Engineer: The target is an Smr domain-containing protein from Bacillota, possibly just one domain of it: MRLINIEHGYPKVEEAIKKLKFELSTLRRIGVREVKVIHGYGSSGTGGSIRQAAHRYLSEQQRIGRIKNFCAGESFGPFEAAGRKMLELSPGLRKDPDWGRQNDGITIVLLR

The starting binder is a nanobody, numbered sequentially along its chain: EVQLVESGGGLVQAGGSLRLSCVASGITISGSSLAWYRQPPGNERDWVATIRGSSTAYADSVKGRFTVSRDNAKNTLYLQMNSLEPEDTATYYCWDARNKIWGQGTLVTVSS

Modelled complex:
Amino acid sequence: MRLINIEHGYPKVEEAIKKLKFELSTLRRIGVREVKVIHGYGSSGTGGSIRQAAHRYLSEQQRIGRIKNFCAGESFGPFEAAGRKMLELSPGLRKDPDWGRQNDGITIVLLR
Amino acid sequence: EVQLVESGGGLVQAGGSLRLSCVASGITISGSSLAWYRQPPGNERDWVATIRGSSTAYADSVKGRFTVSRDNAKNTLYLQMNSLEPEDTATYYCWDARNKIWGQGTLVTVSS
């Protein structure tokens, strides 16, 4: 699984999303299928905004068919339908260290 | 200060049983999602089991052999491990998702 850290350096939301767009496009082009986006949550006062903007972008990418699915880290576990759907699409995700951890600082993305 | 302390690890013969405990201090565990993870030698930390409310979930490799439970009066999370195999050898960690804290780990060694 490839990592994209869009929280590093505490960027403004616009800068973080520009990085996300660029890195996802690059990874999709080279055939990467599973991505973990590290966006943080609330601790610096900007993590919530970056997370929200990243989820808006990913929702749109899913709607237009560029990504297969994504799952918020807090839902990435056995008790949430969203997490179970990710395992249906990619069973190897069960081995990820964030499975079941409710880590709200990350989001899991499945590229087409 | 919030702290999780695991105990009950040790050396056991294949086919044997162990009961691990994770005692919480500085918090009440009754409202938390609690989990066990394990780290085999030279490997990453793998999810084992989670308890949230009355619901439990298990990794396929331990289903039917391990049971997660808790005792709210003792503020303690348990892992009952039966029919142990050498592949269960690992350091076992408890995780509290609400407080985002790990225990220090307890080593389980299963010999053949």

Where does it sit?

Analyst: Mainly on two target loop stretches, P78 to E80 and P97 to D104. The binder's CDR2 gathers around the first, while CDR3 and several framework residues meet the second. Every structure and binding outcome here is computed rather than measured.

Engineer: Take S to A at position 55, in CDR2, with A to E at 59. The serine lies against target F79, and the alanine has no steady contact. Would that hurt binding?

Analyst: No, it's predicted to help, and this becomes the working design. A55 still meets target F79, E59 grazes target R94, and binder S33 loses its hydrogen bond to target Q102. An acid near an arginine may be useful, but neither swap can be credited alone.

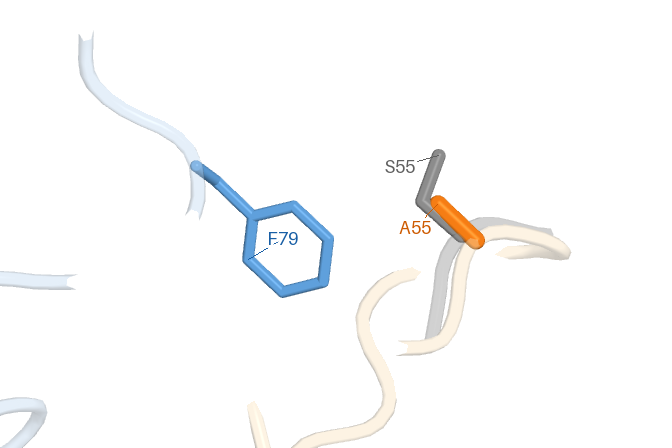
S to A at position 55 beside target F79, with the old side chain gray, the new one orange and target residues blue. Dashes in these pictures mark polar contacts in a single prediction; the text goes by what most predictions agree on, which may be fewer bonds.

Engineer: Characterise A back to S at 55, against target F79, with N to H at 99, a CDR3 residue without a steady contact.

Analyst: Predicted binding is about unchanged, so neither is kept. S55 rests on the ring as alanine does, and H99 finds no partner. Either small residue seems acceptable at 55.

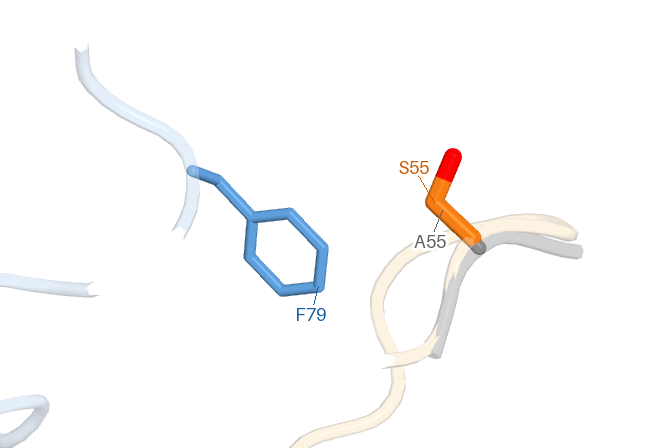
A to S at position 55, with target F79.

Engineer: True or false: T to I at 56, a CDR2 residue that only brushes target F79, costs some binding.

Analyst: False; modelled binding is retained, with no clear gain, so T56 stays. Binder S33 regains its hydrogen bond to target Q102, but isoleucine hardly reaches F79, probably leaving its extra hydrophobic surface unused.

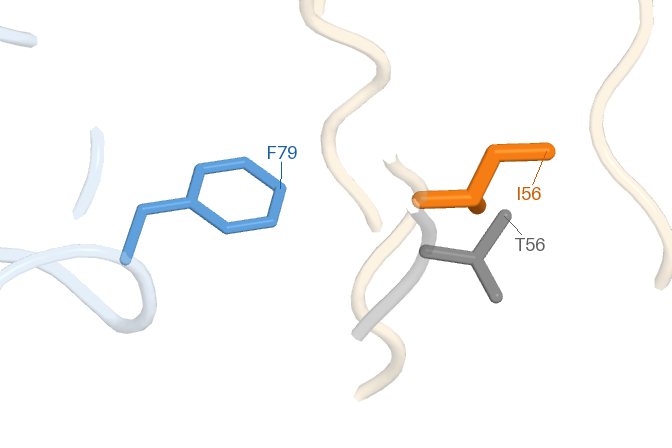
T to I at position 56, with target F79.

Engineer: Would T to I at 50 with A to V at 55 hurt? Both CDR2 residues lie against target F79.

Analyst: Yes, it's predicted to hurt badly, and no reliable bound arrangement emerges. Two bulkier, branched side chains may crowd the ring, though either could be responsible.

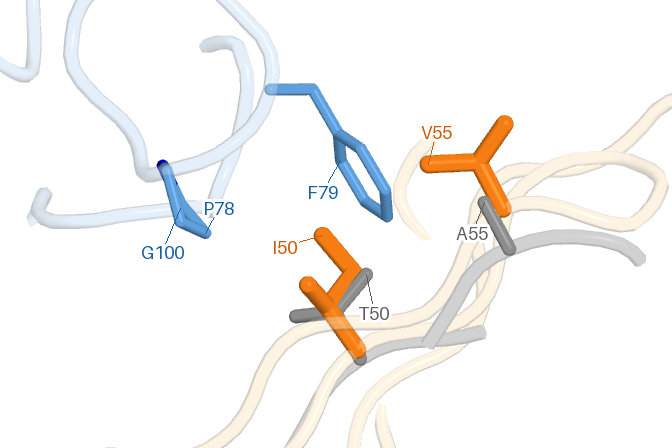
T to I at position 50 and A to V at 55, with target P78, F79 and G100.

Engineer: Characterise A to K at 55 with A to G at 57. Both alanines touch target F79, and 57 also touches target P78.

Analyst: Predicted binding is severely impaired, with no convincing placement on the target. Glycine removes a methyl group from that hydrophobic patch and may loosen CDR2, but the lysine's part can't be separated out.

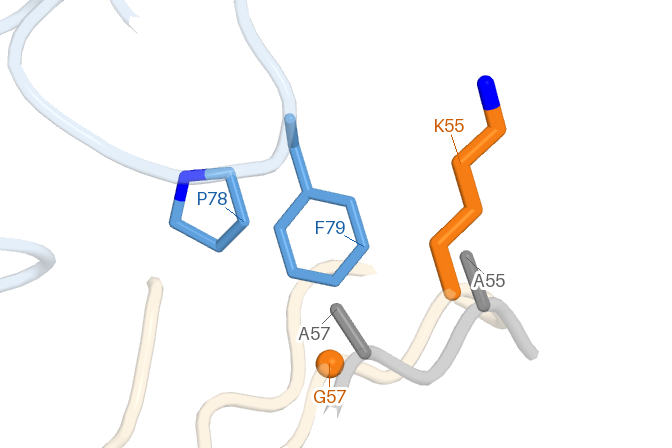
A to K at position 55 and A to G at 57, with target P78 and F79.

Engineer: True or false: A to E at 57 with A to S at 97 costs binding. The first sits on target P78 and F79, the second, in CDR3, on target Q102.

Analyst: True, much of the predicted binding is lost, and the complex becomes uncertain. A charged carboxylate would plausibly fit poorly against two nonpolar rings, although the serine may contribute.

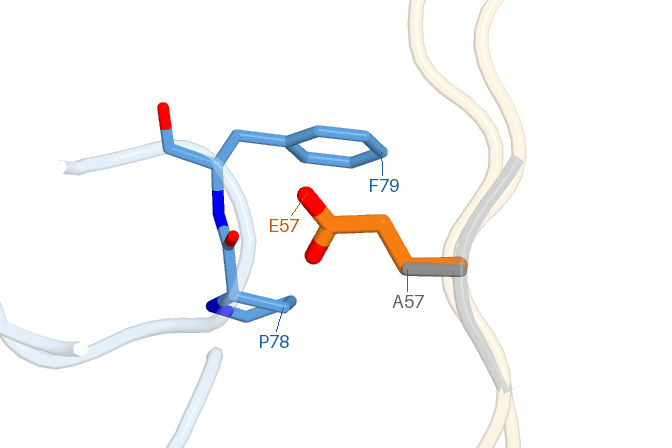
A to E at position 57, overlaid on the earlier design's pose, with target P78 and F79.

Engineer: Binder R52, in CDR2, lies on target F79 and forms a salt bridge with target E80. Binder K100, in CDR3, pairs with target D104. Would R to D at 52 with K to F at 100 hurt?

Analyst: Yes, heavily, and the prediction settles on no dependable pose. Both positive partners for the target's acids are gone, and aspartate might repel E80. Their individual shares are unknown.

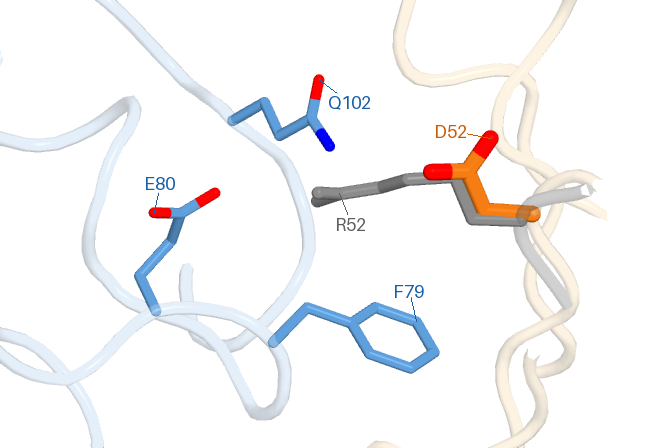
R to D at position 52, overlaid on the earlier design's pose, with target F79, E80 and Q102.

Engineer: Characterise T to L at 56, at the edge of target F79, with W to D at 95. That CDR3 tryptophan lies against target R101 and hydrogen-bonds to its backbone.

Analyst: Modelled binding is greatly impaired, with no trustworthy complex. Since 56 tolerates isoleucine, suspicion falls on 95. Aspartate could attract an arginine, but it supplies neither tryptophan's broad face nor its hydrogen-bond donor.

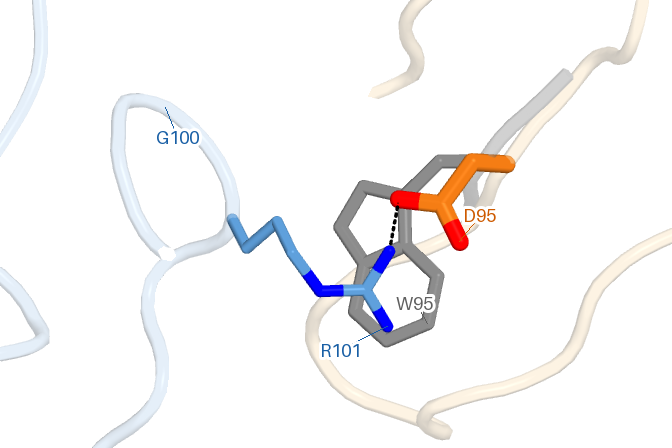
W to D at position 95, with target G100 and R101.

Engineer: True or false: S to L at 33, a CDR1 residue now just grazing target Q102, costs binding.

Analyst: False; it gains predicted binding and becomes the working design. L33 nestles against both target F79 and Q102. The longer nonpolar side chain probably fills space between the two target loops, and as a lone swap it earns the credit.

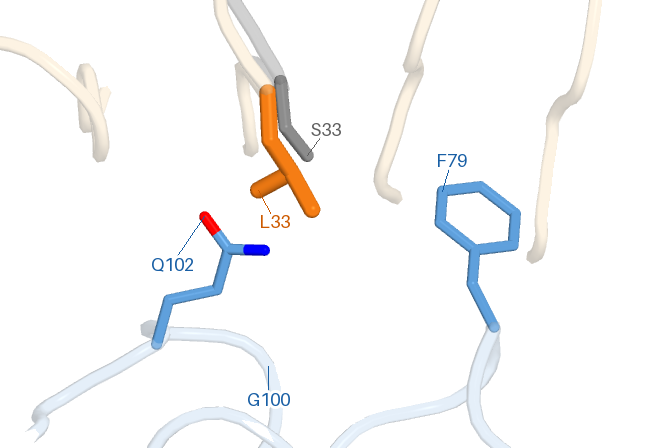
S to L at position 33, with target F79, G100 and Q102.

Engineer: Would W to I at 95 alone hurt, given the tryptophan's packing and backbone hydrogen bond with target R101?

Analyst: Yes, it's expected to hurt greatly, leaving no credible docking. Hydrophobicity is apparently not enough here. The flat ring, its NH group or both seem to be needed.

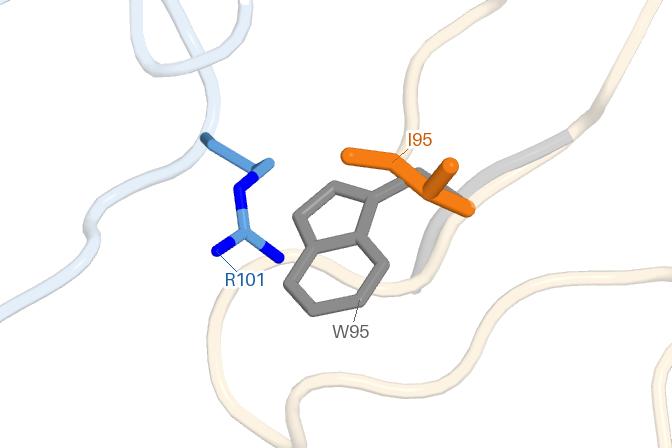
W to I at position 95, overlaid on the earlier design's pose, with target R101.

Engineer: Characterise T to S at 50 with A to R at 55, both currently against target F79.

Analyst: Predicted binding improves, and both join the working design. Each still contacts target F79, and R55 adds a hydrogen bond to its backbone. That bond may help, or the smaller serine may give the ring room. Arginine's fit also makes charge alone an unlikely explanation for the loss in the design with K55.

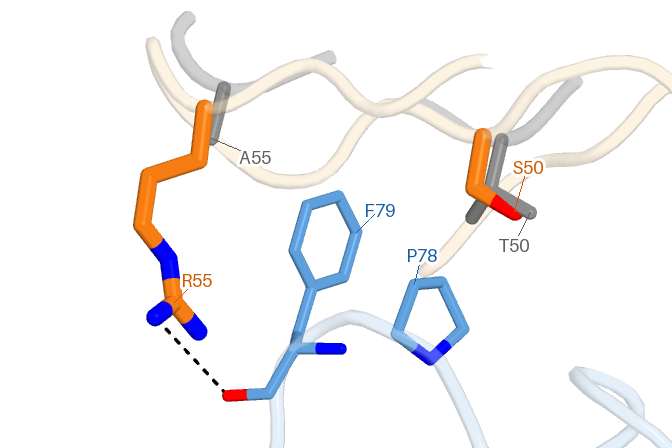
T to S at position 50 and A to R at 55, with target P78 and F79.

Engineer: True or false: in this new setting, T to I at 56, still marginal to target F79, costs binding.

Analyst: False; computed binding stays about level, and T56 remains. Isoleucine again only skims the ring. Target R94 trades a salt bridge with binder D60 for contact and a salt bridge with binder E59, apparently an even exchange.

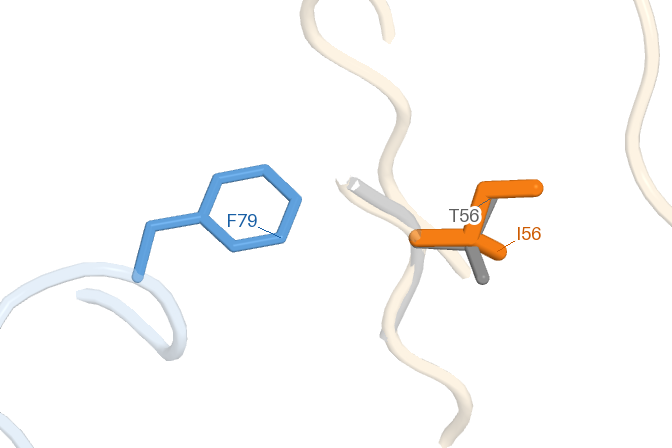
T to I at position 56, with target F79.

Engineer: Would Y to N at 58 with A to I at 97 hurt? The CDR2 tyrosine has no steady target contact, and the alanine touches target Q102.

Analyst: Yes, the predicted loss is large. I97 reaches target R101 as well as Q102, and binder E59 settles against target R94, but binder R55 loses its backbone hydrogen bond. The contacts don't explain so big a drop. Isoleucine may crowd the loop, or the tyrosine may support CDR2.

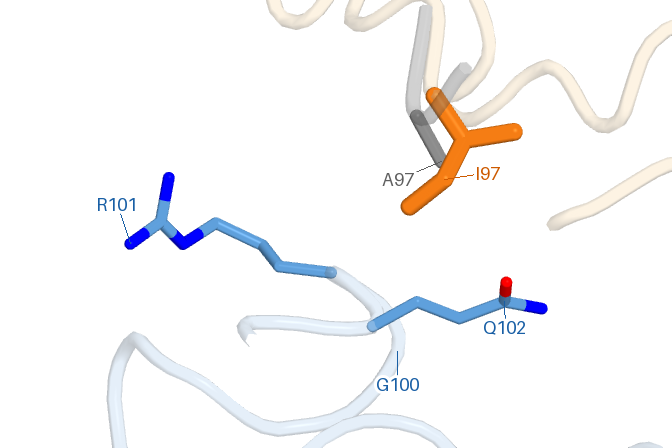
A to I at position 97, with target G100, R101 and Q102.

Engineer: Characterise R to S at 98, a CDR3 residue with no lasting target contact.

Analyst: Binding is essentially unchanged in the prediction, and R98 stays. Serine makes no steady contact either. Binder D60's salt bridge to target R94 disappears, which suggests that pairing is dispensable.

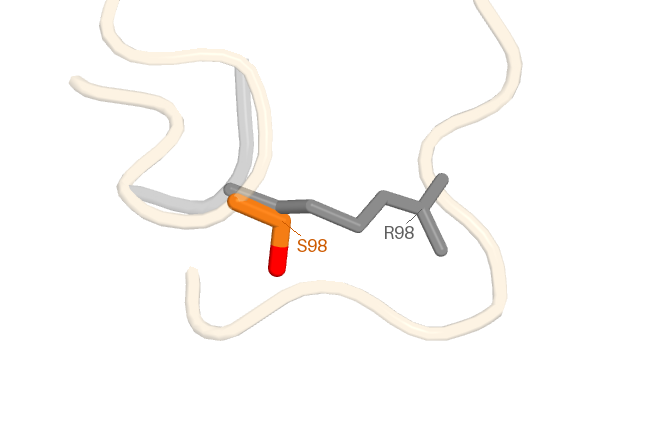
R to S at position 98, with no target residue close enough to draw.

Engineer: True or false: R to G at 55 costs binding, given that the arginine lies on target F79 and bonds to its backbone.

Analyst: False; predicted binding holds about steady, though the working design keeps R55. Glycine scarcely touches the ring, so the arginine's contacts look optional. That hints that S50 matters in their joint gain, without proving it.

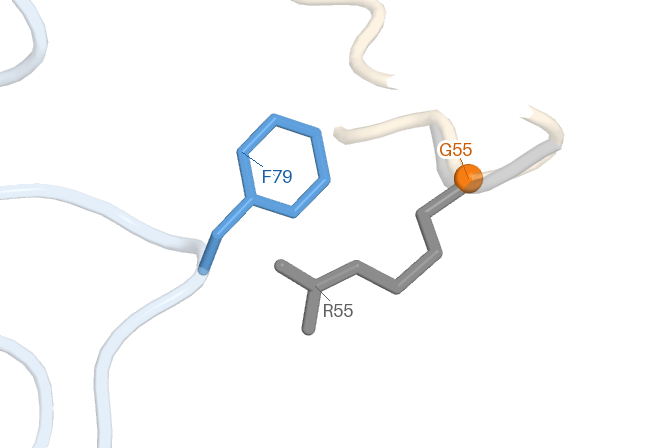
R to G at position 55, with target F79.

Engineer: Would T to D at 56, on the fringe of target F79, with K to S at 100, the partner of target D104, hurt?

Analyst: Yes, it's predicted to hurt severely, and the binder finds no clear position. Serine can't make the salt bridge, a likely cause given the other design lacking K100. The new acid at 56 could also be responsible.

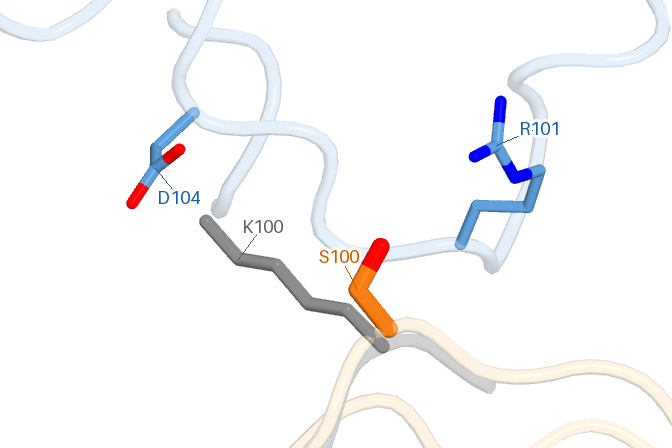
K to S at position 100, overlaid on the earlier design's pose, with target R101 and D104.

Engineer: Characterise R to S at 52 with W to Q at 95. The arginine meets target F79 and E80, and the tryptophan meets target R101.

Analyst: Predicted binding is strongly impaired, and no pose is well supported. Glutamine can donate a hydrogen bond but has no aromatic face, while serine can't replace the salt bridge to target E80. Losing W95 might suffice, so R52's share stays uncertain.

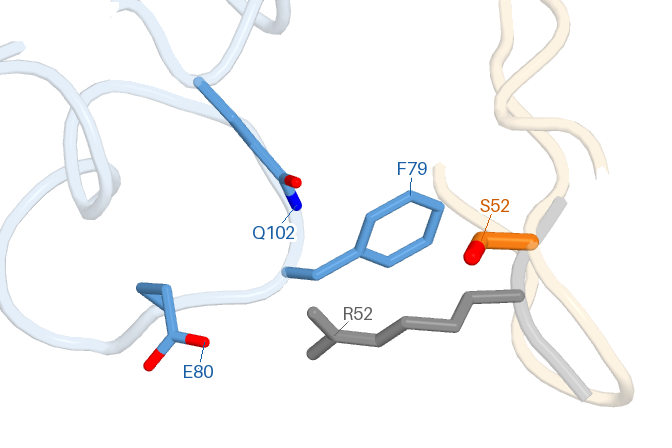
R to S at position 52, with target F79, E80 and Q102.

Engineer: Which design comes out best overall?

Analyst: The one carrying L33, S50, R55 and E59. It is predicted to bind far better than the start, with a confidently modelled interface: EVQLVESGGGLVQAGGSLRLSCVASGITISGSLLAWYRQPPGNERDWVASIRGSRTAYEDSVKGRFTVSRDNAKNTLYLQMNSLEPEDTATYYCWDARNKIWGQGTLVTVSS

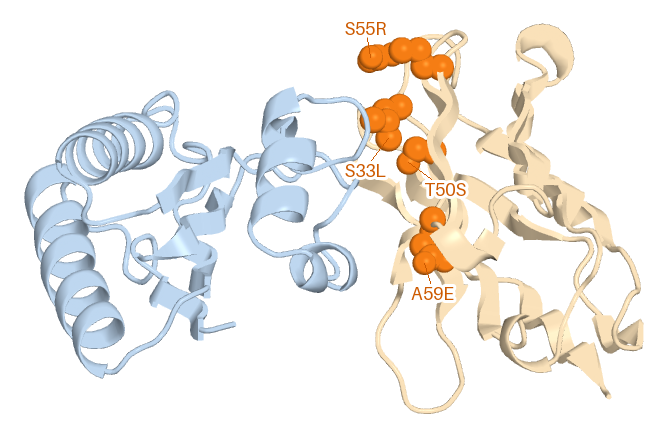
The final complex, with the target pale blue, the binder pale orange and side chains that differ from the start as orange spheres.

Engineer: So what does this target want from a binder?

Analyst: The predictions favor enclosing target F79 with leucine at binder position 33, which also reaches target Q102, and small residues at 50 and 57. Against target R101 they favor tryptophan at 95, alongside the binder's framework Y37 and W102. Framework E44 and W47 cover target P97, P78 and W99, though none of these framework residues is varied.

They also favor keeping binder R52 and K100 opposite target E80 and D104, and alanine at 97, although that evidence comes from paired swaps. Binder D46 and D60 pair with target K95 and R94 in a helix, but the R94 bridge seems optional. Position 55 accepts several residues, and the swaps at 98 and 99 make little difference.

Above all, avoid replacing binder W95. Be wary of removing those positive charges, adding branched bulk at 50 or 97, or putting glycine or an acid at 57.